User: The target is an archaeal DUF1805 domain-containing protein, or possibly one domain of it. What site does it offer my 88-residue minibinder?

Target sequence: MKTQTISLEKGKVTGYCIDLGKAPLLIIQAKKGYVMCGYLNMNAANKIGDIAGKVTGVKTFDEMLNAGVVEVSENAKLTGLTQGMNVKDFLNVLL

Starting binder: SDPHADMLREAFRFMKEFVQEVAKAGISNEEAEDKFAPRRRLLLLAALSALIDRKEQGITDNKAFIELAERFLKELDEAIEEARKTRQ

Modelled complex:
Amino acid sequence: MKTQTISLEKGKVTGYCIDLGKAPLLIIQAKKGYVMCGYLNMNAANKIGDIAGKVTGVKTFDEMLNAGVVEVSENAKLTGLTQGMNVKDFLNVLL
Amino acid sequence: SDPHADMLREAFRFMKEFVQEVAKAGISNEEAEDKFAPRRRLLLLAALSALIDRKEQGITDNKAFIELAERFLKELDEAIEEARKTRQ
């Protein structure tokens, strides 16, 4: 179990890490939305109505922050967020 | 054992512990509310992700899992309310 406050250029976000064995479950939460790892399902995020991005193949917060978003929720699209954005840029919009 | 239930139990325990730590933290009530607010949604996200994964794997008997998820969501809501009371 690990939490970490992460400073971005324009504000702070919170990382959550749950060790599940082979790879950790990672989420980085901003005020308006989050980026999630491959353990979590984008269809679930859409059913909830969240503003979400998803990355895969990451094992640390630093890897996640430097990754490109591979999926975005419908509500993320409505706010102008897109696949391919760097996670830092994605989260800065959601501060 | 059921690995989906195990994952959800660990997520619930982590989120409940986090809420309890925020209850005692030397931060403003506004900052505490920003940390409480997404916890129920994140636990719900974890539960729905697991349920979709179970269905994709062909698991058809999900009643016990759903009951567990509903119990954890209720208990997390109660933990958040207790944390708010502790800070007052």

Model: The site spans target strands carrying Tyr16, Ile18, Ile27 and Tyr34, a helical stretch from Asn43 to Ile48, and loop residues including Met1, Leu20, Leu40, Asn41 and Asp50. Every structure and binding outcome here comes from computation rather than measurement.

User: Should I expect Arg41Tyr in the binder to boost binding?

Model: No, expect a decline from the starting design, which is our template until a candidate outranks it. An aromatic ring replaces a positive side chain on helix 2, but neither version is placed reliably on the target, so contacts cannot explain the loss.

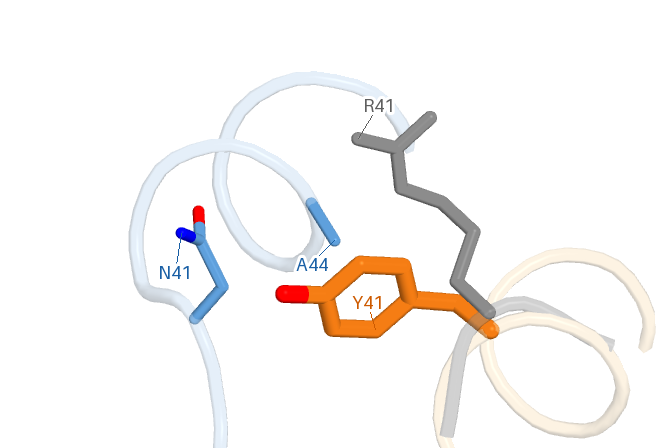
Arg41Tyr, with the old binder overlaid on the new pose, shows the old side chain in gray, the new in orange, and target Asn41 and Ala44 in blue. In every panel, a dashed line is a polar contact in that particular model; the text follows the consensus of the predictions, so the two can differ.

User: Is this binder improved by Glu10Asp?

Model: It appears not; predicted binding hardly changes. The edit shortens a helix 1 side chain while keeping its negative charge. How either version docks is uncertain, and the template keeps Glu10.

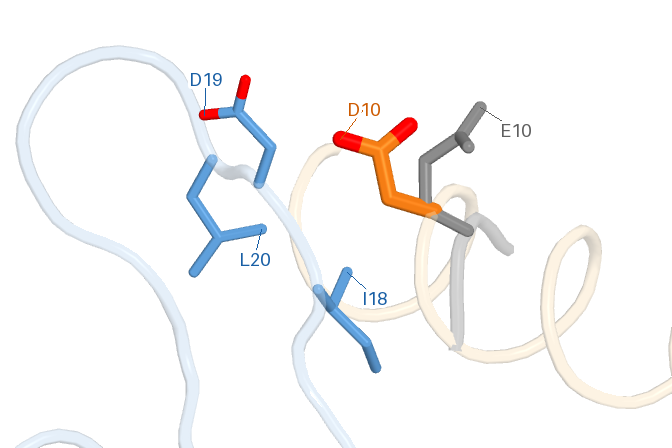
Glu10Asp is shown with target Ile18, Asp19 and Leu20.

User: Any binding penalty from Arg41Val?

Model: Yes, a penalty is predicted. Like tyrosine, valine removes the positive charge, so that charge may matter, though there is no dependable docked structure to support the inference.

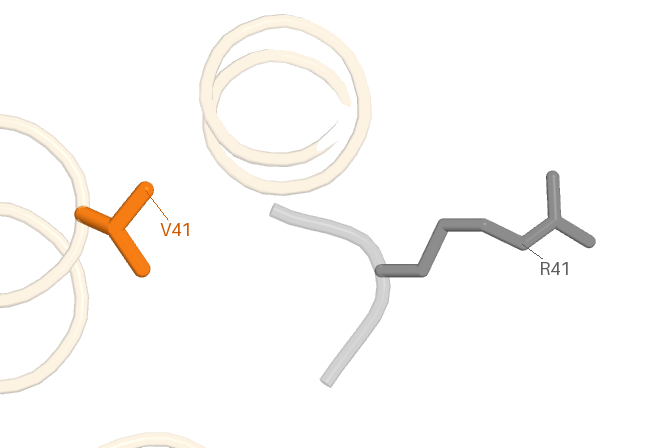
Arg41Val is shown with the old binder overlaid on the new pose and no target residue near enough to draw.

User: Assume Leu42Ala is introduced. Is binding predicted to drop?

Model: Yes, it is predicted to drop. Alanine strips most of a hydrophobic side chain from helix 2. That could cost packing, but the binder's placement is too uncertain to say where.

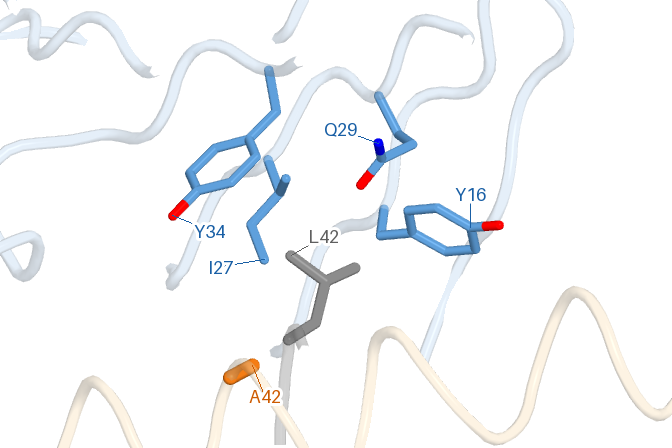
Leu42Ala is shown with target Tyr16, Ile27, Gln29 and Tyr34.

User: Does Leu45Lys undermine the template?

Model: Yes, it weakens predicted binding. Lysine puts a charge at a hydrophobic position on helix 2, which would be costly if buried. The modelled complexes are too tentative to establish that.

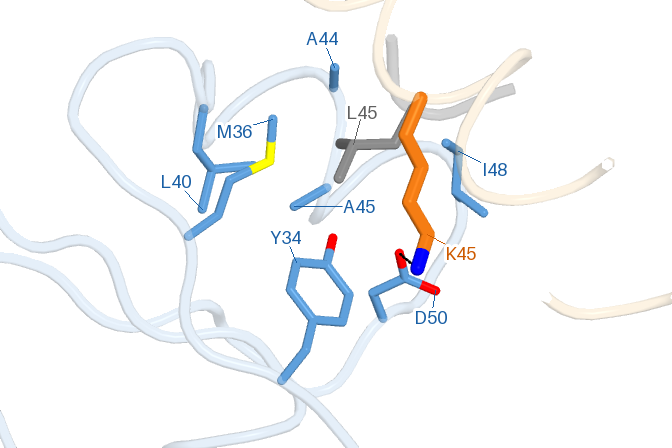
Leu45Lys is shown with target residues including Tyr34, Leu40, Ile48 and Asp50.

User: Is it true that Ser49Asp would leave binding unaffected?

Model: No, binding is expected to fall. A small, neutral hydroxyl on helix 2 gives way to a charged carboxylate, with no trustworthy contacts to compare before and after.

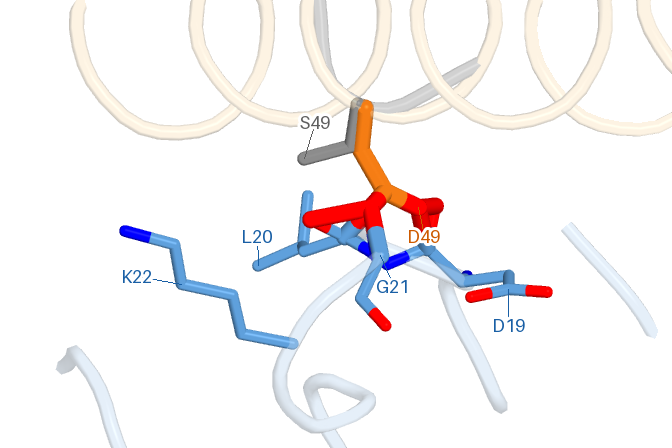
Ser49Asp is shown with target Asp19, Leu20, Gly21 and Lys22, with the old binder overlaid on the new pose.

User: Should I expect a boost from Asp34Ala?

Model: No, expect essentially no change. Alanine generally suits helices better than aspartate, but on helix 2 it brings no evident benefit. Docking remains unresolved, and Asp34 stays.

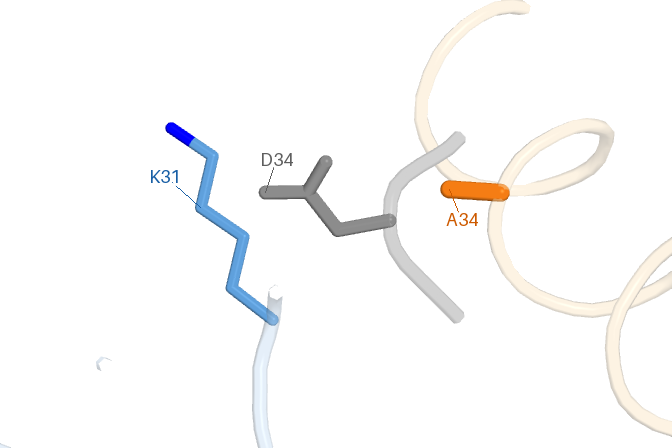
Asp34Ala is shown with target Lys31.

User: Is the binder improved by Ser49Leu?

Model: It appears not; computed binding worsens. Leucine and aspartate differ chemically but are both larger than serine, so size may be the problem. No reliable contacts are available to check this.

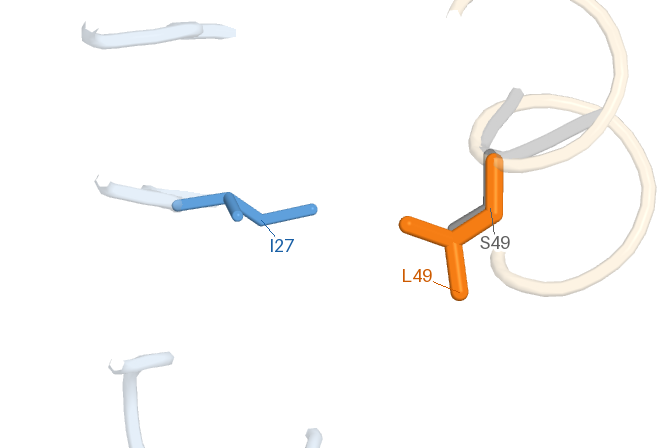
Ser49Leu is shown with target Ile27, with the old binder overlaid on the new pose.

User: Any penalty from Leu45Phe?

Model: Yes, a predicted penalty. Since both phenylalanine and lysine fall short, leucine's shape may matter as well as its hydrophobicity, although the binding geometry is still unsettled. The starting design remains the template.

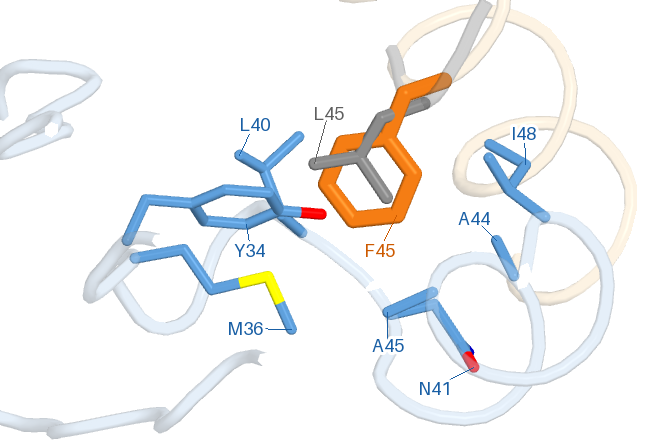
Leu45Phe is shown with target residues including Tyr34, Met36, Leu40 and Ile48.

User: Assume Phe14Gln is introduced. Is binding predicted to drop?

Model: No, it is predicted to rise sharply, and this candidate becomes the template. With Phe14, the binder has no convincing placement. Now Gln14, on helix 1, hydrogen-bonds to the backbone of target Met1 and Asp19 and rests against target Met1 and Ile18. Its amide can donate and accept hydrogen bonds, so it probably anchors the helix to backbone groups that a phenyl ring cannot satisfy.

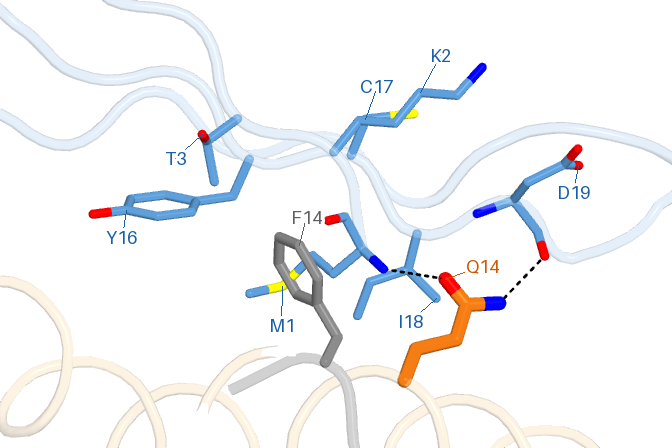
Phe14Gln is shown with target residues including Met1, Tyr16, Ile18 and Asp19.

User: Does Pro38Phe undermine what the template already does well?

Model: Yes, modelled binding weakens, so the edit is set aside. Pro38, on helix 2, has no consistent contact with the target, whereas phenylalanine reaches target Tyr16, Ile27 and Gln29. However, binder Phe18 loses its contact with target Thr3, suggesting that the new ring fits this template at the expense of packing elsewhere.

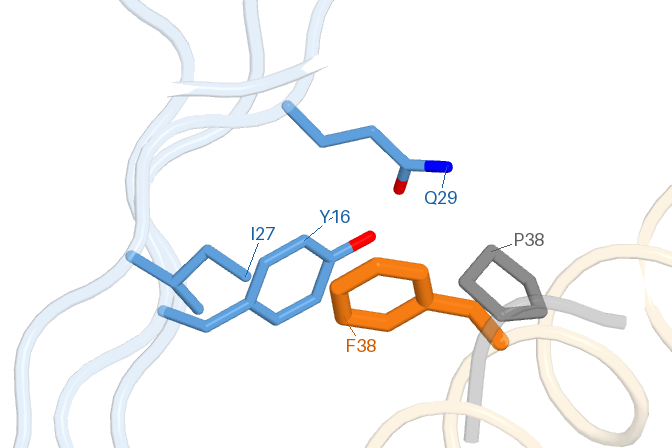
Pro38Phe is shown with target Tyr16, Ile27 and Gln29.

User: Is it true that Arg39Val would leave binding unaffected?

Model: No, predicted binding rises greatly, and Val39 joins Gln14 in the template. On helix 2, arginine lies against target Met1 and Tyr16, while valine only grazes Met1. Meanwhile, binder Ala11 gains contact with target Ile18, and binder Pro38 with target Tyr16. Removing the long, charged side chain plausibly lets both helices settle against the strands.

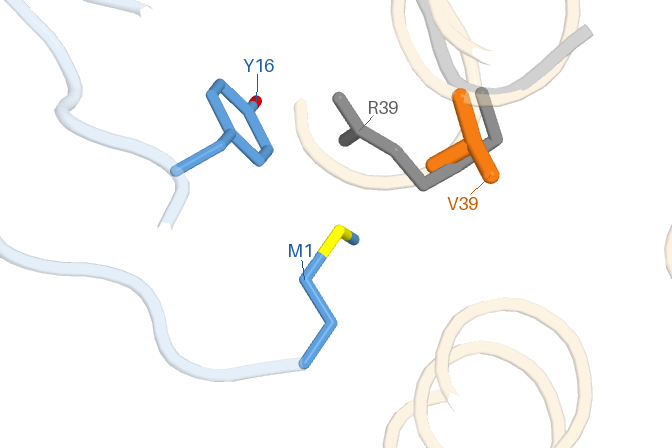
Arg39Val is shown with target Met1 and Tyr16.

User: Should I expect Ser49Pro to boost binding?

Model: No, expect a steep decline. In the template, Ser49 nestles against target Leu40 and Asn41 and hydrogen-bonds to the latter's backbone. With proline, the binder no longer docks convincingly. Proline lacks the hydroxyl and tends to disrupt helices, so it may damage both the local contact and helix 2 itself.

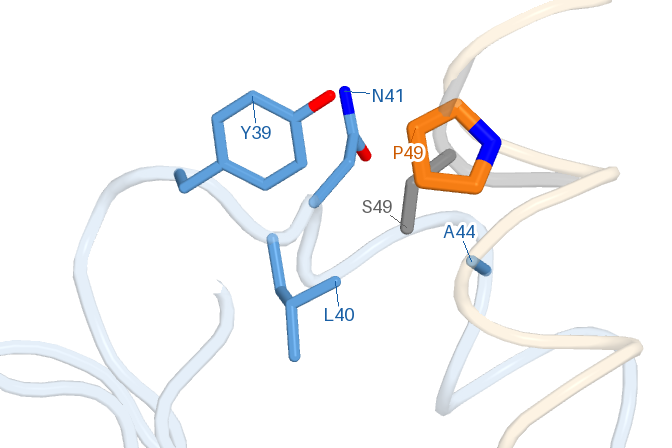
Ser49Pro is shown with target Tyr39, Leu40, Asn41 and Ala44.

User: Is the binder improved by Ile52His?

Model: It appears not; predicted binding stays about level. Ile52, on helix 2, touches target Asn41, Asn43, Ala44 and Lys47. Histidine keeps only the two asparagine contacts, and binder Asp53 loses its hydrogen bond to target Asn41. The contacts do not explain why these losses cost so little. The template keeps Ile52.

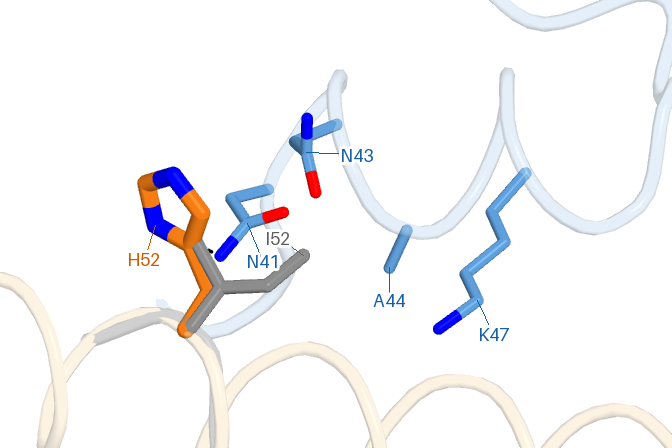
Ile52His is shown with target Asn41, Asn43, Ala44 and Lys47.

User: Any binding penalty from Ile52Lys?

Model: Yes, the prediction shows a penalty. Lysine preserves isoleucine's packing with target Asn41, Asn43 and Ala44, but in place of packing against target Lys47 it brings a positive charge close by. Repulsion is a likely cause, since the largely neutral histidine gives up the same contact without evident harm.

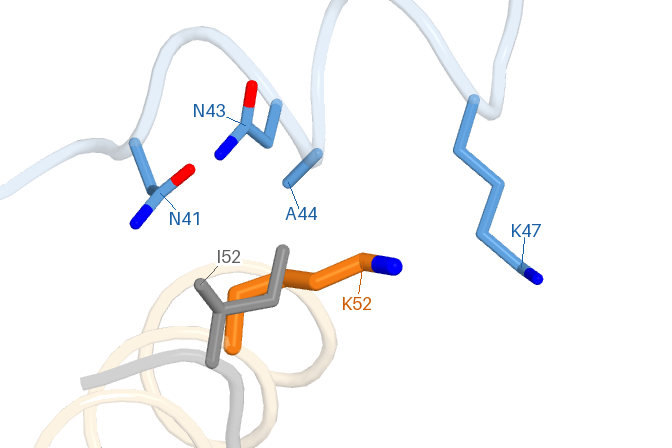
Ile52Lys is shown with target Asn41, Asn43, Ala44 and Lys47.

User: Assume Leu45Glu is introduced. Is binding predicted to drop?

Model: Yes, a drop is predicted. Binder Leu45 sits in a hydrophobic patch formed by target Tyr34, Leu40, Ala44, Ala45 and Ile48. Glutamate gains a hydrogen bond to Tyr34, but loses both alanine contacts and approaches the negative target Asp50. Binder Ile52 also parts from target Lys47, and binder Asp53 loses its hydrogen bond to target Asn41. The new bond apparently cannot repay the lost contacts and poorly placed charge.

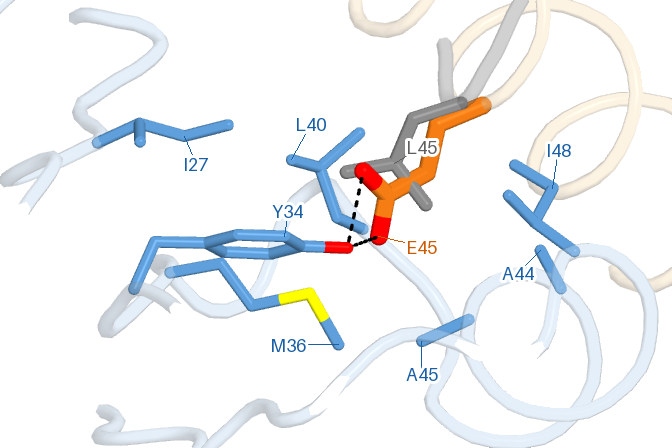
Leu45Glu is shown with target residues including Tyr34, Leu40, Ala44 and Ile48.

User: Does Ile52Glu undermine what the template does well?

Model: No, it is predicted to keep pace. Like isoleucine, glutamate contacts target Asn41, Asn43 and Ala44, and it forms a salt bridge with target Lys47. However, binder Leu45 and Leu48 both lose contact with target Ile48. The attraction and the lost packing may roughly cancel, and Ile52 stays.

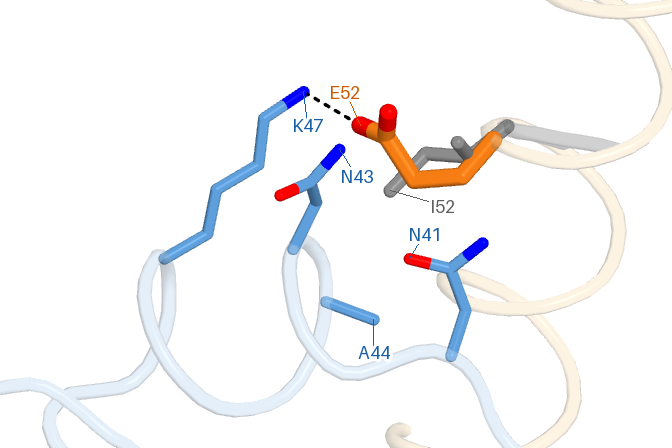
Ile52Glu is shown with target Asn41, Asn43, Ala44 and Lys47.

User: Is it true that Pro38Phe, now on the template with Val39, would leave binding unaffected?

Model: No, binding is predicted to rise, and the edit is kept. Proline here touches only target Tyr16, while phenylalanine spreads across Tyr16, Ile27 and Gln29. Binder Phe18 also gains contact with target Tyr16, and binder Val39 settles against target Met1. The two Pro38Phe candidates differ only at position 39, so the ring's benefit depends on its neighbour. Valine perhaps leaves room around target Tyr16 that arginine crowds.

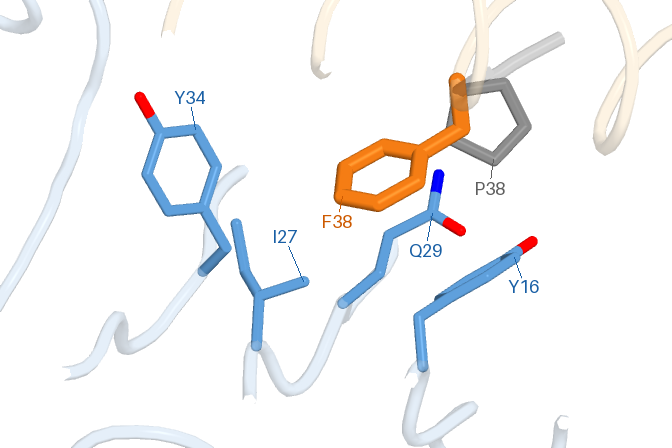
Pro38Phe is shown with target Tyr16, Ile27, Gln29 and Tyr34.

User: Which candidate ranks best overall?

Model: The one carrying Phe14Gln/Pro38Phe/Arg39Val. Its predicted binding is far better than the starting design's, and its interface is modelled with confidence.

Its sequence is: SDPHADMLREAFRQMKEFVQEVAKAGISNEEAEDKFAFVRRLLLLAALSALIDRKEQGITDNKAFIELAERFLKELDEAIEEARKTRQ

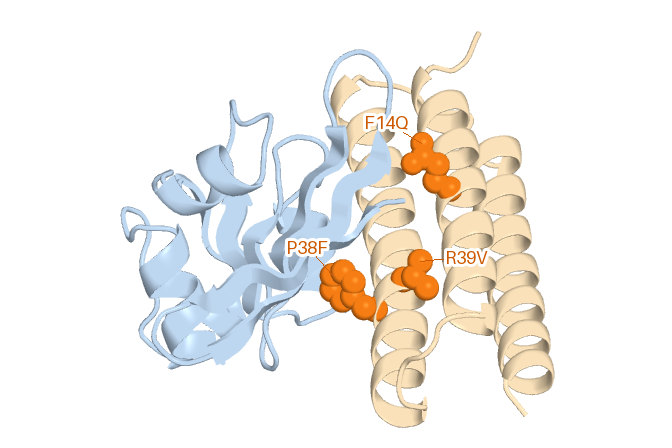
The whole final complex shows the target in pale blue, the binder in pale orange, and the Phe14Gln/Pro38Phe/Arg39Val side chains as orange spheres.

User: What does this target want from a binder?

Model: The predictions favor hydrophobic packing from two helices, supported by well-placed polar contacts. On helix 1, binder Gln14 supplies an amide for the target's backbone, while binder Met7, Glu10, Ala11 and Phe18 pack against the surrounding surface. On helix 2, an aromatic ring at position 38 suits the target's strands when position 39 holds compact valine rather than arginine.

Further along, the predictions favor leucine at binder position 42, against target Ile27, and at 45, in the hydrophobic patch, with binder Leu44 and Leu48 also covering target Ile48. Binder Arg41 provides a positive partner for target Asp50, while the binder's small Ser49 and its Asp53 hydrogen-bond to target Asn41. Binder position 52 is more permissive, accepting isoleucine, histidine or glutamate.

In the binder, the predictions argue against phenylalanine at 14, losing arginine at 41, trimming 42 to alanine, a charge or aromatic ring at 45, larger residues or proline at 49, and lysine at 52. The evidence from edits at 41 and 42, and some at 45 and 49, comes from uncertainly docked candidates, so those preferences are more tentative.